The starting design was a helical minibinder of 75 residues, set against the strands and loops of a TfoX N-terminal domain-containing protein from the Asgard group. All structures and binding outcomes described here were predictions, with no experimental measurements behind them.

Target sequence: MSTEEYWLKIKEYFLKMRDVQKQGESLKIKKKMFAMLNKEGNFVIKLPKDRVNELLRIKEGKPYDPGNGKIMKEWVIIPVEFSDKWINYTKEAKKFAESLIK

Starting binder sequence: GPTFEELARDIDRFAPGEGAELARRLVGGAYADGDMSYDNRIEMMADFLMEQVPNITEDQAEKIIKRVLRYLASQ

Structure prediction before any mutation:
């Protein structure tokens, strides 16, 4: 199953929640993005810095560069080989976004 | 619209000596991820600026990013 097909499943799961909105190929809560499919076809989520570092260390995440040559500290690519964990990682991302709102 | 030098100066107010480098990364970066809306570009670019500049607020970062986008639109 491709990244795009798994992304459709992620969107279907999270858009059933009242507080989740779609904007383009991103999921948001109250204007805060927490997950997206980028133009390179990568699934990218927003997590606290220490959690991003942990995922990079255990090789369940890859560094995310938004196209300016710098790796983002609070965004991480989750490779498709870990797609069975995407729902749970995205729940973590939604919780982090909730904490940034207020 | 704003000049590159003005963008660098805007950032220098919060990170003295780093304004030109950060402005170059902001104007040279491709922040198109998926169907990247204006709001999503602002959010991603502001996240970058907040990671690089201690003590800048989200509102301050977004104001700078909106000027970066006006600069880019004028090129």

Helix 3 of the binder formed most of the interface. Its Met44 lay among target Met33, Met36, Tyr64, Pro66 and Trp75, with Phe48 a turn further along, while Asn40, Glu43, Asp47 and Glu51 supplied polar contacts. Helix 2 ran beside the target loop spanning Pro66 to Lys70, and Glu58 of helix 4 formed a salt bridge with target Lys32. Each mutant was made from, and compared with, the best design so far, termed the parent.

Introduced into helix 3, valine in place of Asp47 was a large setback for predicted binding. The aspartate had formed a salt bridge with target Lys46 and a hydrogen bond with target Trp75, whereas the mutant could not be placed reliably on the target. A nonpolar, β-branched side chain may have suited neither the helix nor the nearby lysine, so the lost bonds were not necessarily the cause. The parent was retained.

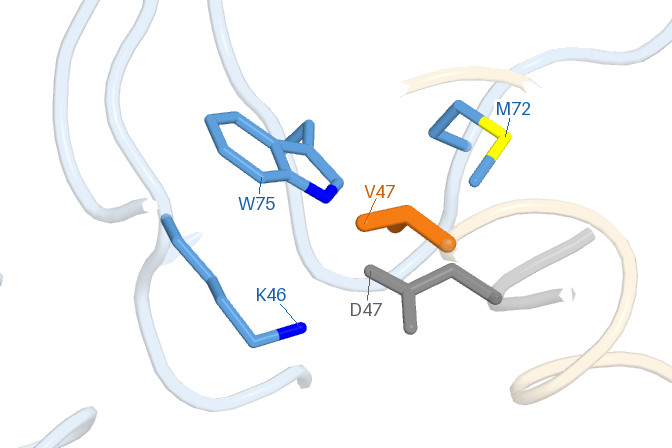
Valine in place of binder Asp47, with the old side chain in gray, the new one in orange, and target Lys46, Met72 and Trp75 in blue. The close-ups each come from a single predicted structure, whose polar contacts are dashed; some don't hold up in repeat predictions, and the text doesn't count them.

Leucine in place of Glu51, also in helix 3, was expected to make binding much weaker and was not kept. The glutamate had rested against target Met72 and Lys73 and hydrogen-bonded to the backbone of Lys73 and Glu74. No dependable bound arrangement emerged for the mutant. Leucine offered bulk but no hydrogen-bond acceptor, suggesting that the hold on the target backbone mattered more than any repulsion from target Glu74.

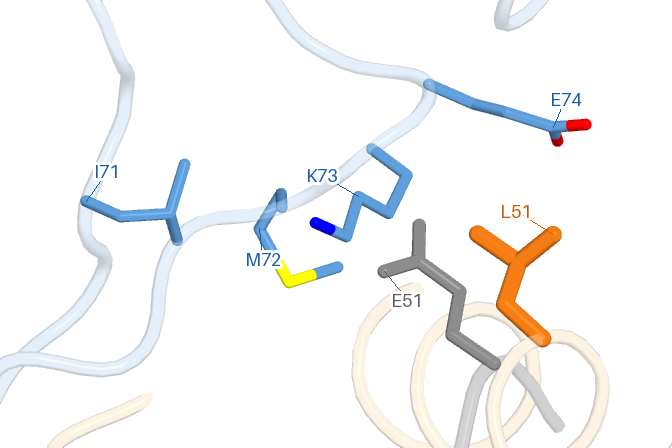
Leucine in place of binder Glu51, with target Ile71, Met72, Lys73 and Glu74.

The mutant with glycine in place of Asp47 was classified as neutral for predicted affinity, and the parent stood. The bonds to target Lys46 and Trp75 gave way to a glancing contact with target Met72, and binder Asp33 and Asp35 lost contact with target Met36 and Gly24, respectively. The aspartate's bonds thus appeared dispensable, and the earlier penalty more likely arose from valine itself.

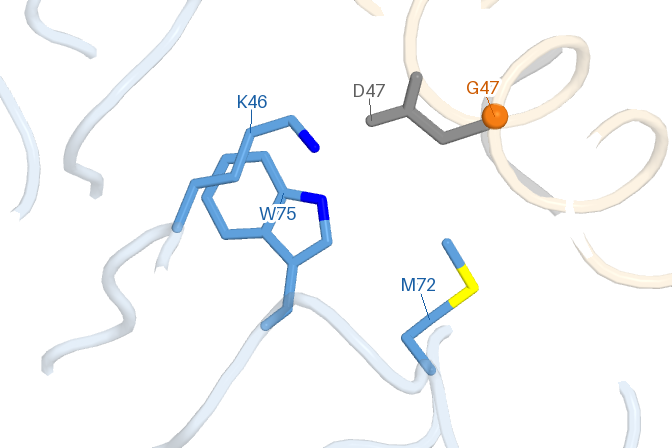
Glycine in place of binder Asp47, with target Lys46, Met72 and Trp75.

Introduced together, isoleucine in place of Tyr31 and methionine in place of Glu43 were a setback for modelled binding and were dropped. In helix 2, the tyrosine had contacted target Pro66 and hydrogen-bonded to Asn68, while isoleucine found no lasting partner. In helix 3, methionine preserved the glutamate's packing against target Lys32 and Met33 but not its hydrogen bond to the Met33 backbone. Binder Met36 gained a contact with target Met36, while binder Asp33 and Asp35 lost packing. Either missing hydrogen bond could have contributed, but the substitutions were not tested separately.

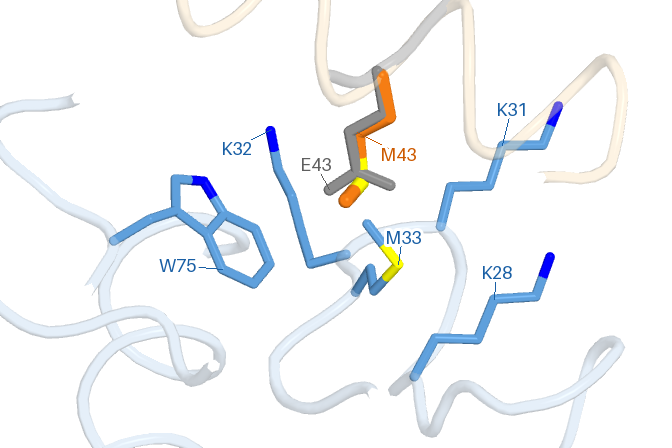
Methionine in place of binder Glu43, with target Lys28, Lys31, Lys32, Met33 and Trp75.

Valine in place of Phe48, in helix 3, was predicted to weaken binding and was not kept. The aromatic ring had spanned target Asn68, Lys70 and Met72, of which valine reached only Met72. The smaller side chain probably covered too little of this loop, and a new hydrogen bond from binder Asn40 to the backbone of target Gln23 apparently did not compensate.

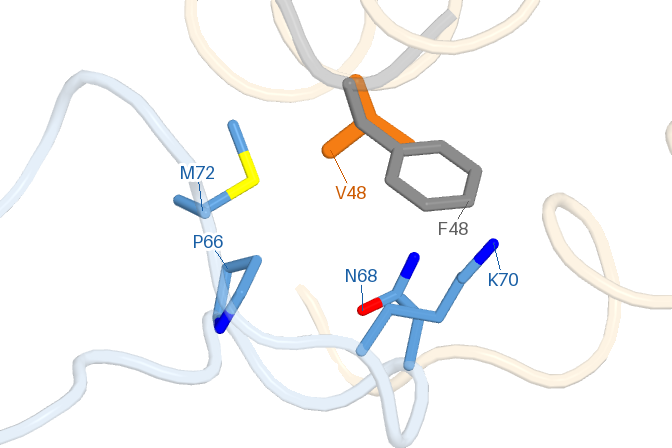
Valine in place of binder Phe48, with target Pro66, Asn68, Lys70 and Met72.

The mutant with arginine in place of Glu51 was classified as strongly affinity-reducing in the prediction and was discarded. As with leucine, its position on the target was too uncertain for contacts to be assigned. Arginine, a hydrogen-bond donor, could not readily replace glutamate at the backbone of target Lys73 and Glu74. Together, these mutants pointed to a need for an acceptor here, even beside an acidic target residue.

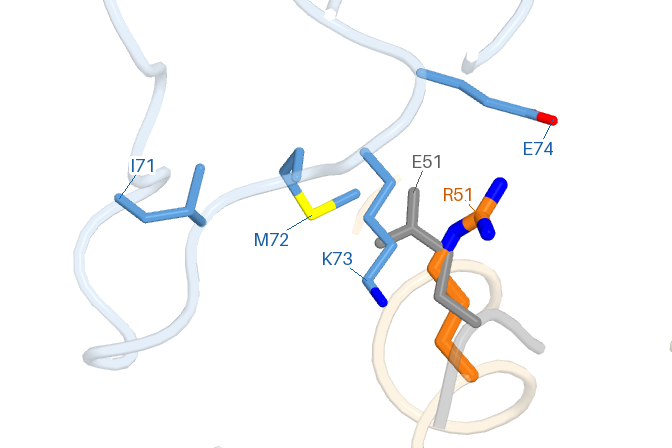
Arginine in place of binder Glu51, with target Ile71, Met72, Lys73 and Glu74.

Introduced into helix 2, leucine in place of Arg25 was an improvement for predicted binding, and this mutant became the parent. The arginine had contacted target Asn68 and Lys70 and hydrogen-bonded to the Asn68 backbone, but its positive charge sat close to that of the lysine. Leucine still lay against Lys70, so relief of repulsion plausibly outweighed the lost bond. Elsewhere, binder Met36 took over from Asp33 in contacting target Met36.

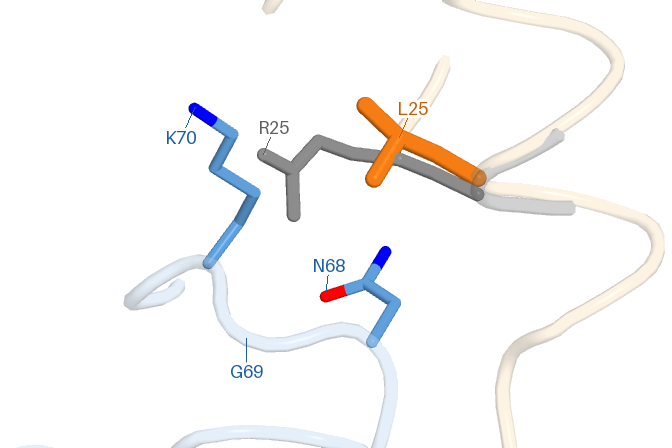
Leucine in place of binder Arg25, with target Asn68, Gly69 and Lys70.

Leucine in place of Tyr31 was expected to leave binding about the same and was not adopted. Both residues touched target Pro66 and made a main-chain hydrogen bond with it. Leucine exchanged the hydrogen bond to target Asn68 for packing against that residue, and binder Asp35 came against target Lys39. Tyrosine therefore seemed replaceable by a residue that stayed in touch with the loop.

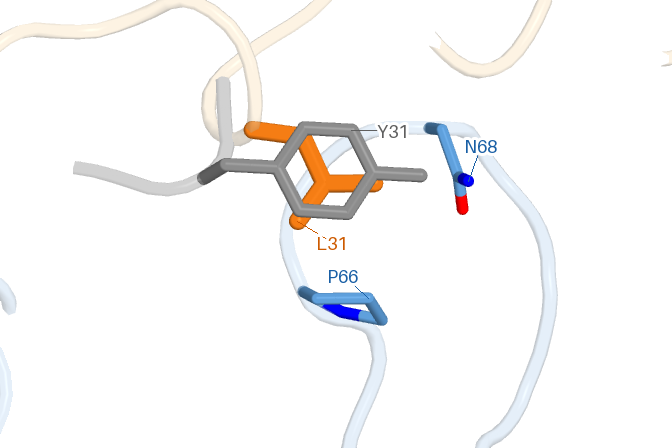
Leucine in place of binder Tyr31, with target Pro66 and Asn68.

The mutant with tryptophan in place of Ala32 and leucine in place of Gly34 was classified as neutral for computed affinity, leaving the parent unchanged. The alanine, in helix 2, had only grazed target Lys39, and the glycine, in the following loop, had grazed target Asn38 and Lys39. Neither larger residue settled against the target, which probably explained why the added hydrophobic surface brought no benefit.

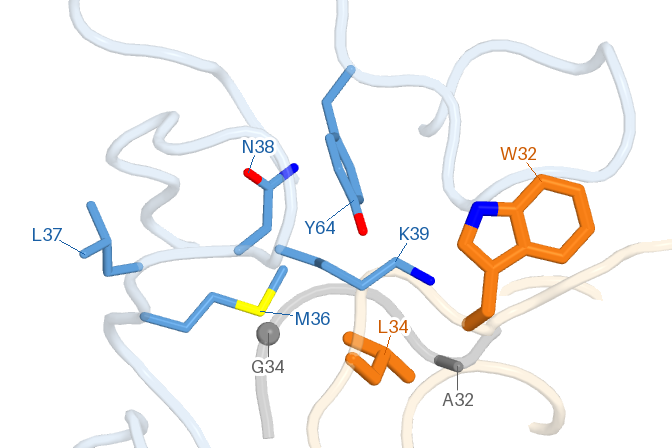
Tryptophan and leucine in place of binder Ala32 and Gly34, with target Met36, Leu37, Asn38, Lys39 and Tyr64.

In helix 2, isoleucine in place of Gly28 was an improvement for modelled binding and was carried forward with Leu25. Glycine had scarcely reached target Gly67, whereas isoleucine sat against target Asn68. The neighbours also adjusted: binder Leu25 and Ala32 gained backbone hydrogen bonds to target Asn68 and Lys39, respectively, and Ala32 met target Gly67, while binder Tyr31 lost its packing with target Pro66 and its bond to Asn68. The gain may have reflected the new contacts, a steadier helix once the flexible glycine was gone, or both.

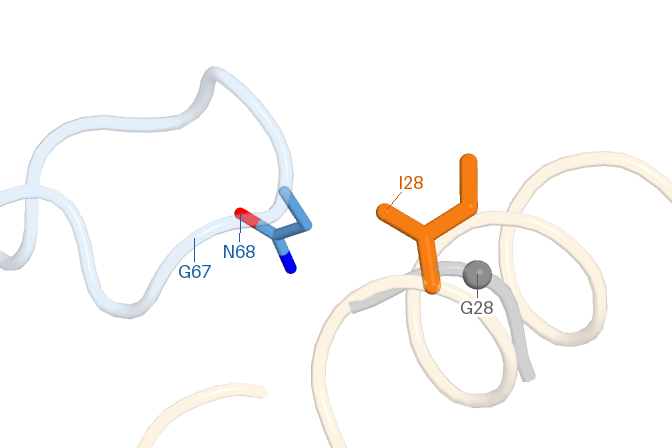
Isoleucine in place of binder Gly28, with target Gly67 and Asn68.

Isoleucine in place of the adjacent Gly29 was predicted to make binding essentially no different and was not kept. Marginal contacts with target Pro66 and Asn68 became firm ones, but binder Ala32 parted from target Gly67 and binder Met45 from target Pro66. Packing along the loop appeared to have been redistributed without net benefit.

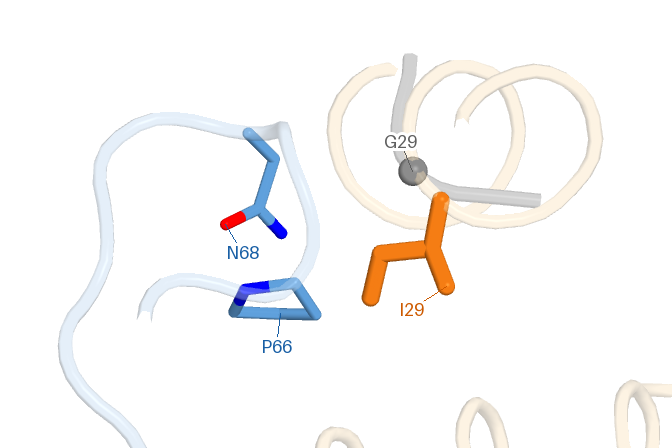
Isoleucine in place of binder Gly29, with target Pro66 and Asn68.

The mutant with leucine in place of Ile28 was classified as affinity-neutral in the prediction, so isoleucine stayed. Both isomers rested against target Asn68. Binder Phe48 regained contact with that residue, while binder Leu25 lost its backbone bond to it and binder Met45 left target Pro66. Side-chain branching seemed to matter little here.

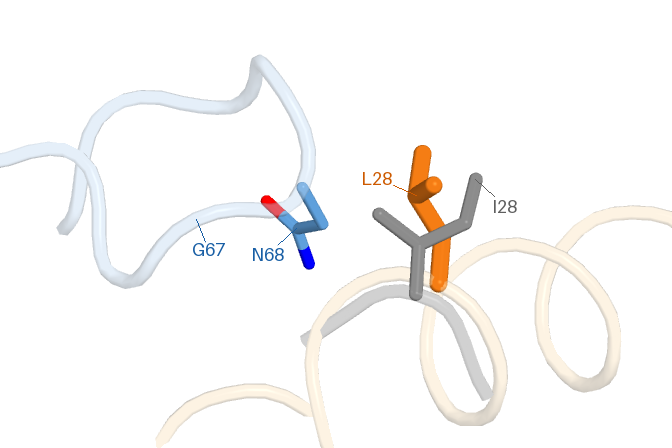
Leucine in place of binder Ile28, with target Gly67 and Asn68.

Introduced together, isoleucine in place of Asp33 and glutamate in place of Asp39 were an improvement for predicted binding, and both entered the parent. At the end of helix 2, Asp33 had contacted target Asn38 and Lys39 and hydrogen-bonded to the Lys39 backbone; isoleucine instead lay against target Pro66. In helix 3, Glu39 preserved the aspartate's hydrogen bond to target Gln23. The close approach of like charges between binder Glu51 and target Glu74 also disappeared. A nonpolar partner for the proline ring was a plausible benefit, as was glutamate's greater helix propensity, but neither substitution could be credited alone.

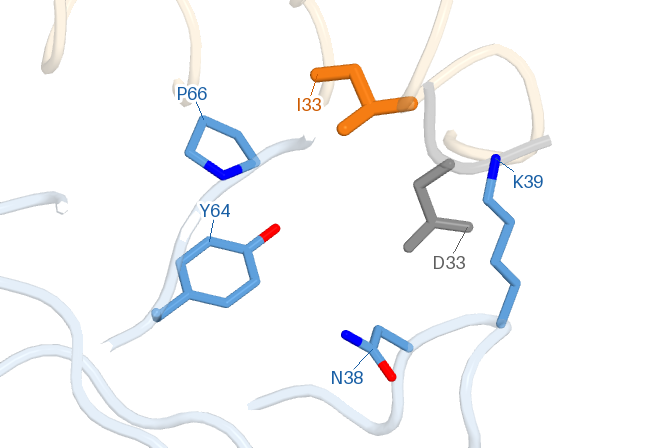
Isoleucine in place of binder Asp33, with target Asn38, Lys39, Tyr64 and Pro66.

In this new parent, leucine in place of Ile28 was expected to leave binding much as it was and was not adopted. Contact with target Asn68 persisted and no other contacts changed, again suggesting that the isomers were interchangeable.

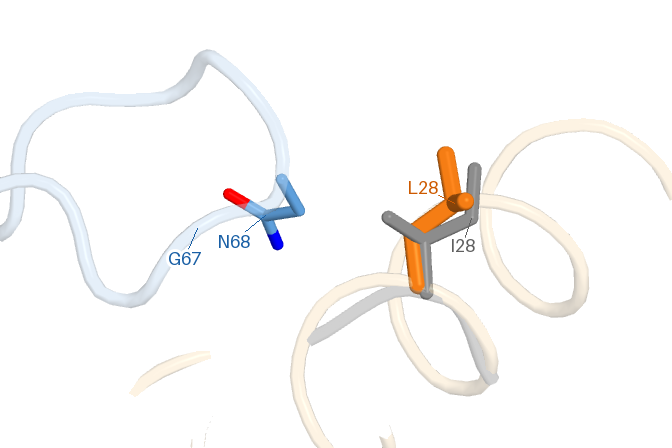
Leucine in place of binder Ile28, shown beside target Gly67 and Asn68.

The mutant with alanine in place of Ile28 was classified as neutral for predicted affinity, and the parent was retained. Even a methyl group maintained the contact with target Asn68. The earlier gain at this position therefore probably owed more to replacing glycine than to the bulk of isoleucine.

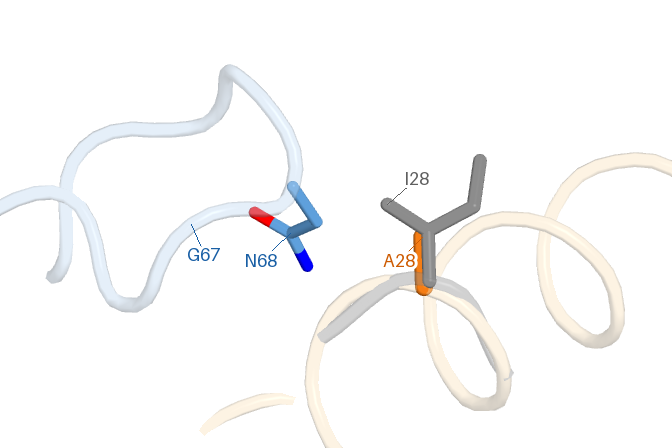
Alanine in place of binder Ile28, with target Gly67 and Asn68.

Introduced together, methionine in place of Ile33 and phenylalanine in place of Met44 were a large setback for predicted binding and were discarded. At position 33, packing against target Pro66 dwindled to a faint touch. In helix 3, phenylalanine kept the methionine's contacts with target Met36, Tyr64 and Trp75 and added Met33, Pro66 and Met72. Binder Asn40 also gained packing and a hydrogen bond with target Gln23, and binder Glu43 a salt bridge with target Lys28. These richer contacts did not explain the outcome. A rigid ring may have crowded a site suited to flexible methionine, but its effect could not be separated from the loss of Ile33.

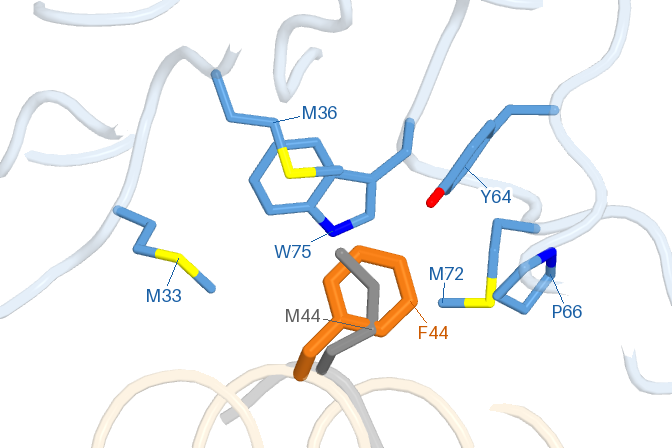
Phenylalanine in place of binder Met44, with target Met33, Met36, Tyr64, Pro66, Met72 and Trp75.

The best design overall carried Leu25, Ile28, Ile33 and Glu39. It ranked far above the starting design in predicted binding, and its interface was modelled with confidence.

Final binder sequence: GPTFEELARDIDRFAPGEGAELARLLVIGAYAIGDMSYENRIEMMADFLMEQVPNITEDQAEKIIKRVLRYLASQ

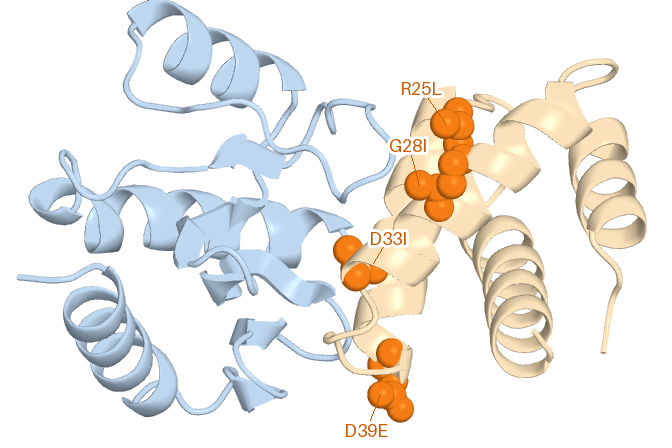
The whole final complex, with the target in pale blue, the binder in pale orange and the side chains that differ from the start as orange spheres.

Overall, the predictions favored an interface carried by helix 3, with a hydrogen-bond acceptor, Glu51, at the backbone of target Lys73 and a large side chain, Phe48, over target Lys70 and Met72. Flexible Met44 against target Met36, Tyr64 and Trp75, and Glu43 at the backbone of target Met33, also seemed worth keeping, although each was replaced only in a double mutant. Binder Glu39, Asn40 and Glu58 supplied further polar contacts whose individual worth was not tested. Along helix 2, the predictions favored uncharged leucine at position 25 beside target Lys70, an aliphatic residue at 28, where alanine sufficed, and isoleucine at 33 against target Pro66, at least in combination with Glu39. They argued against arginine at 25, glycine at 28, valine at 47 or 48, and leucine or arginine at 51, and gave no reward for extra bulk at 29, or at 32 and 34 together.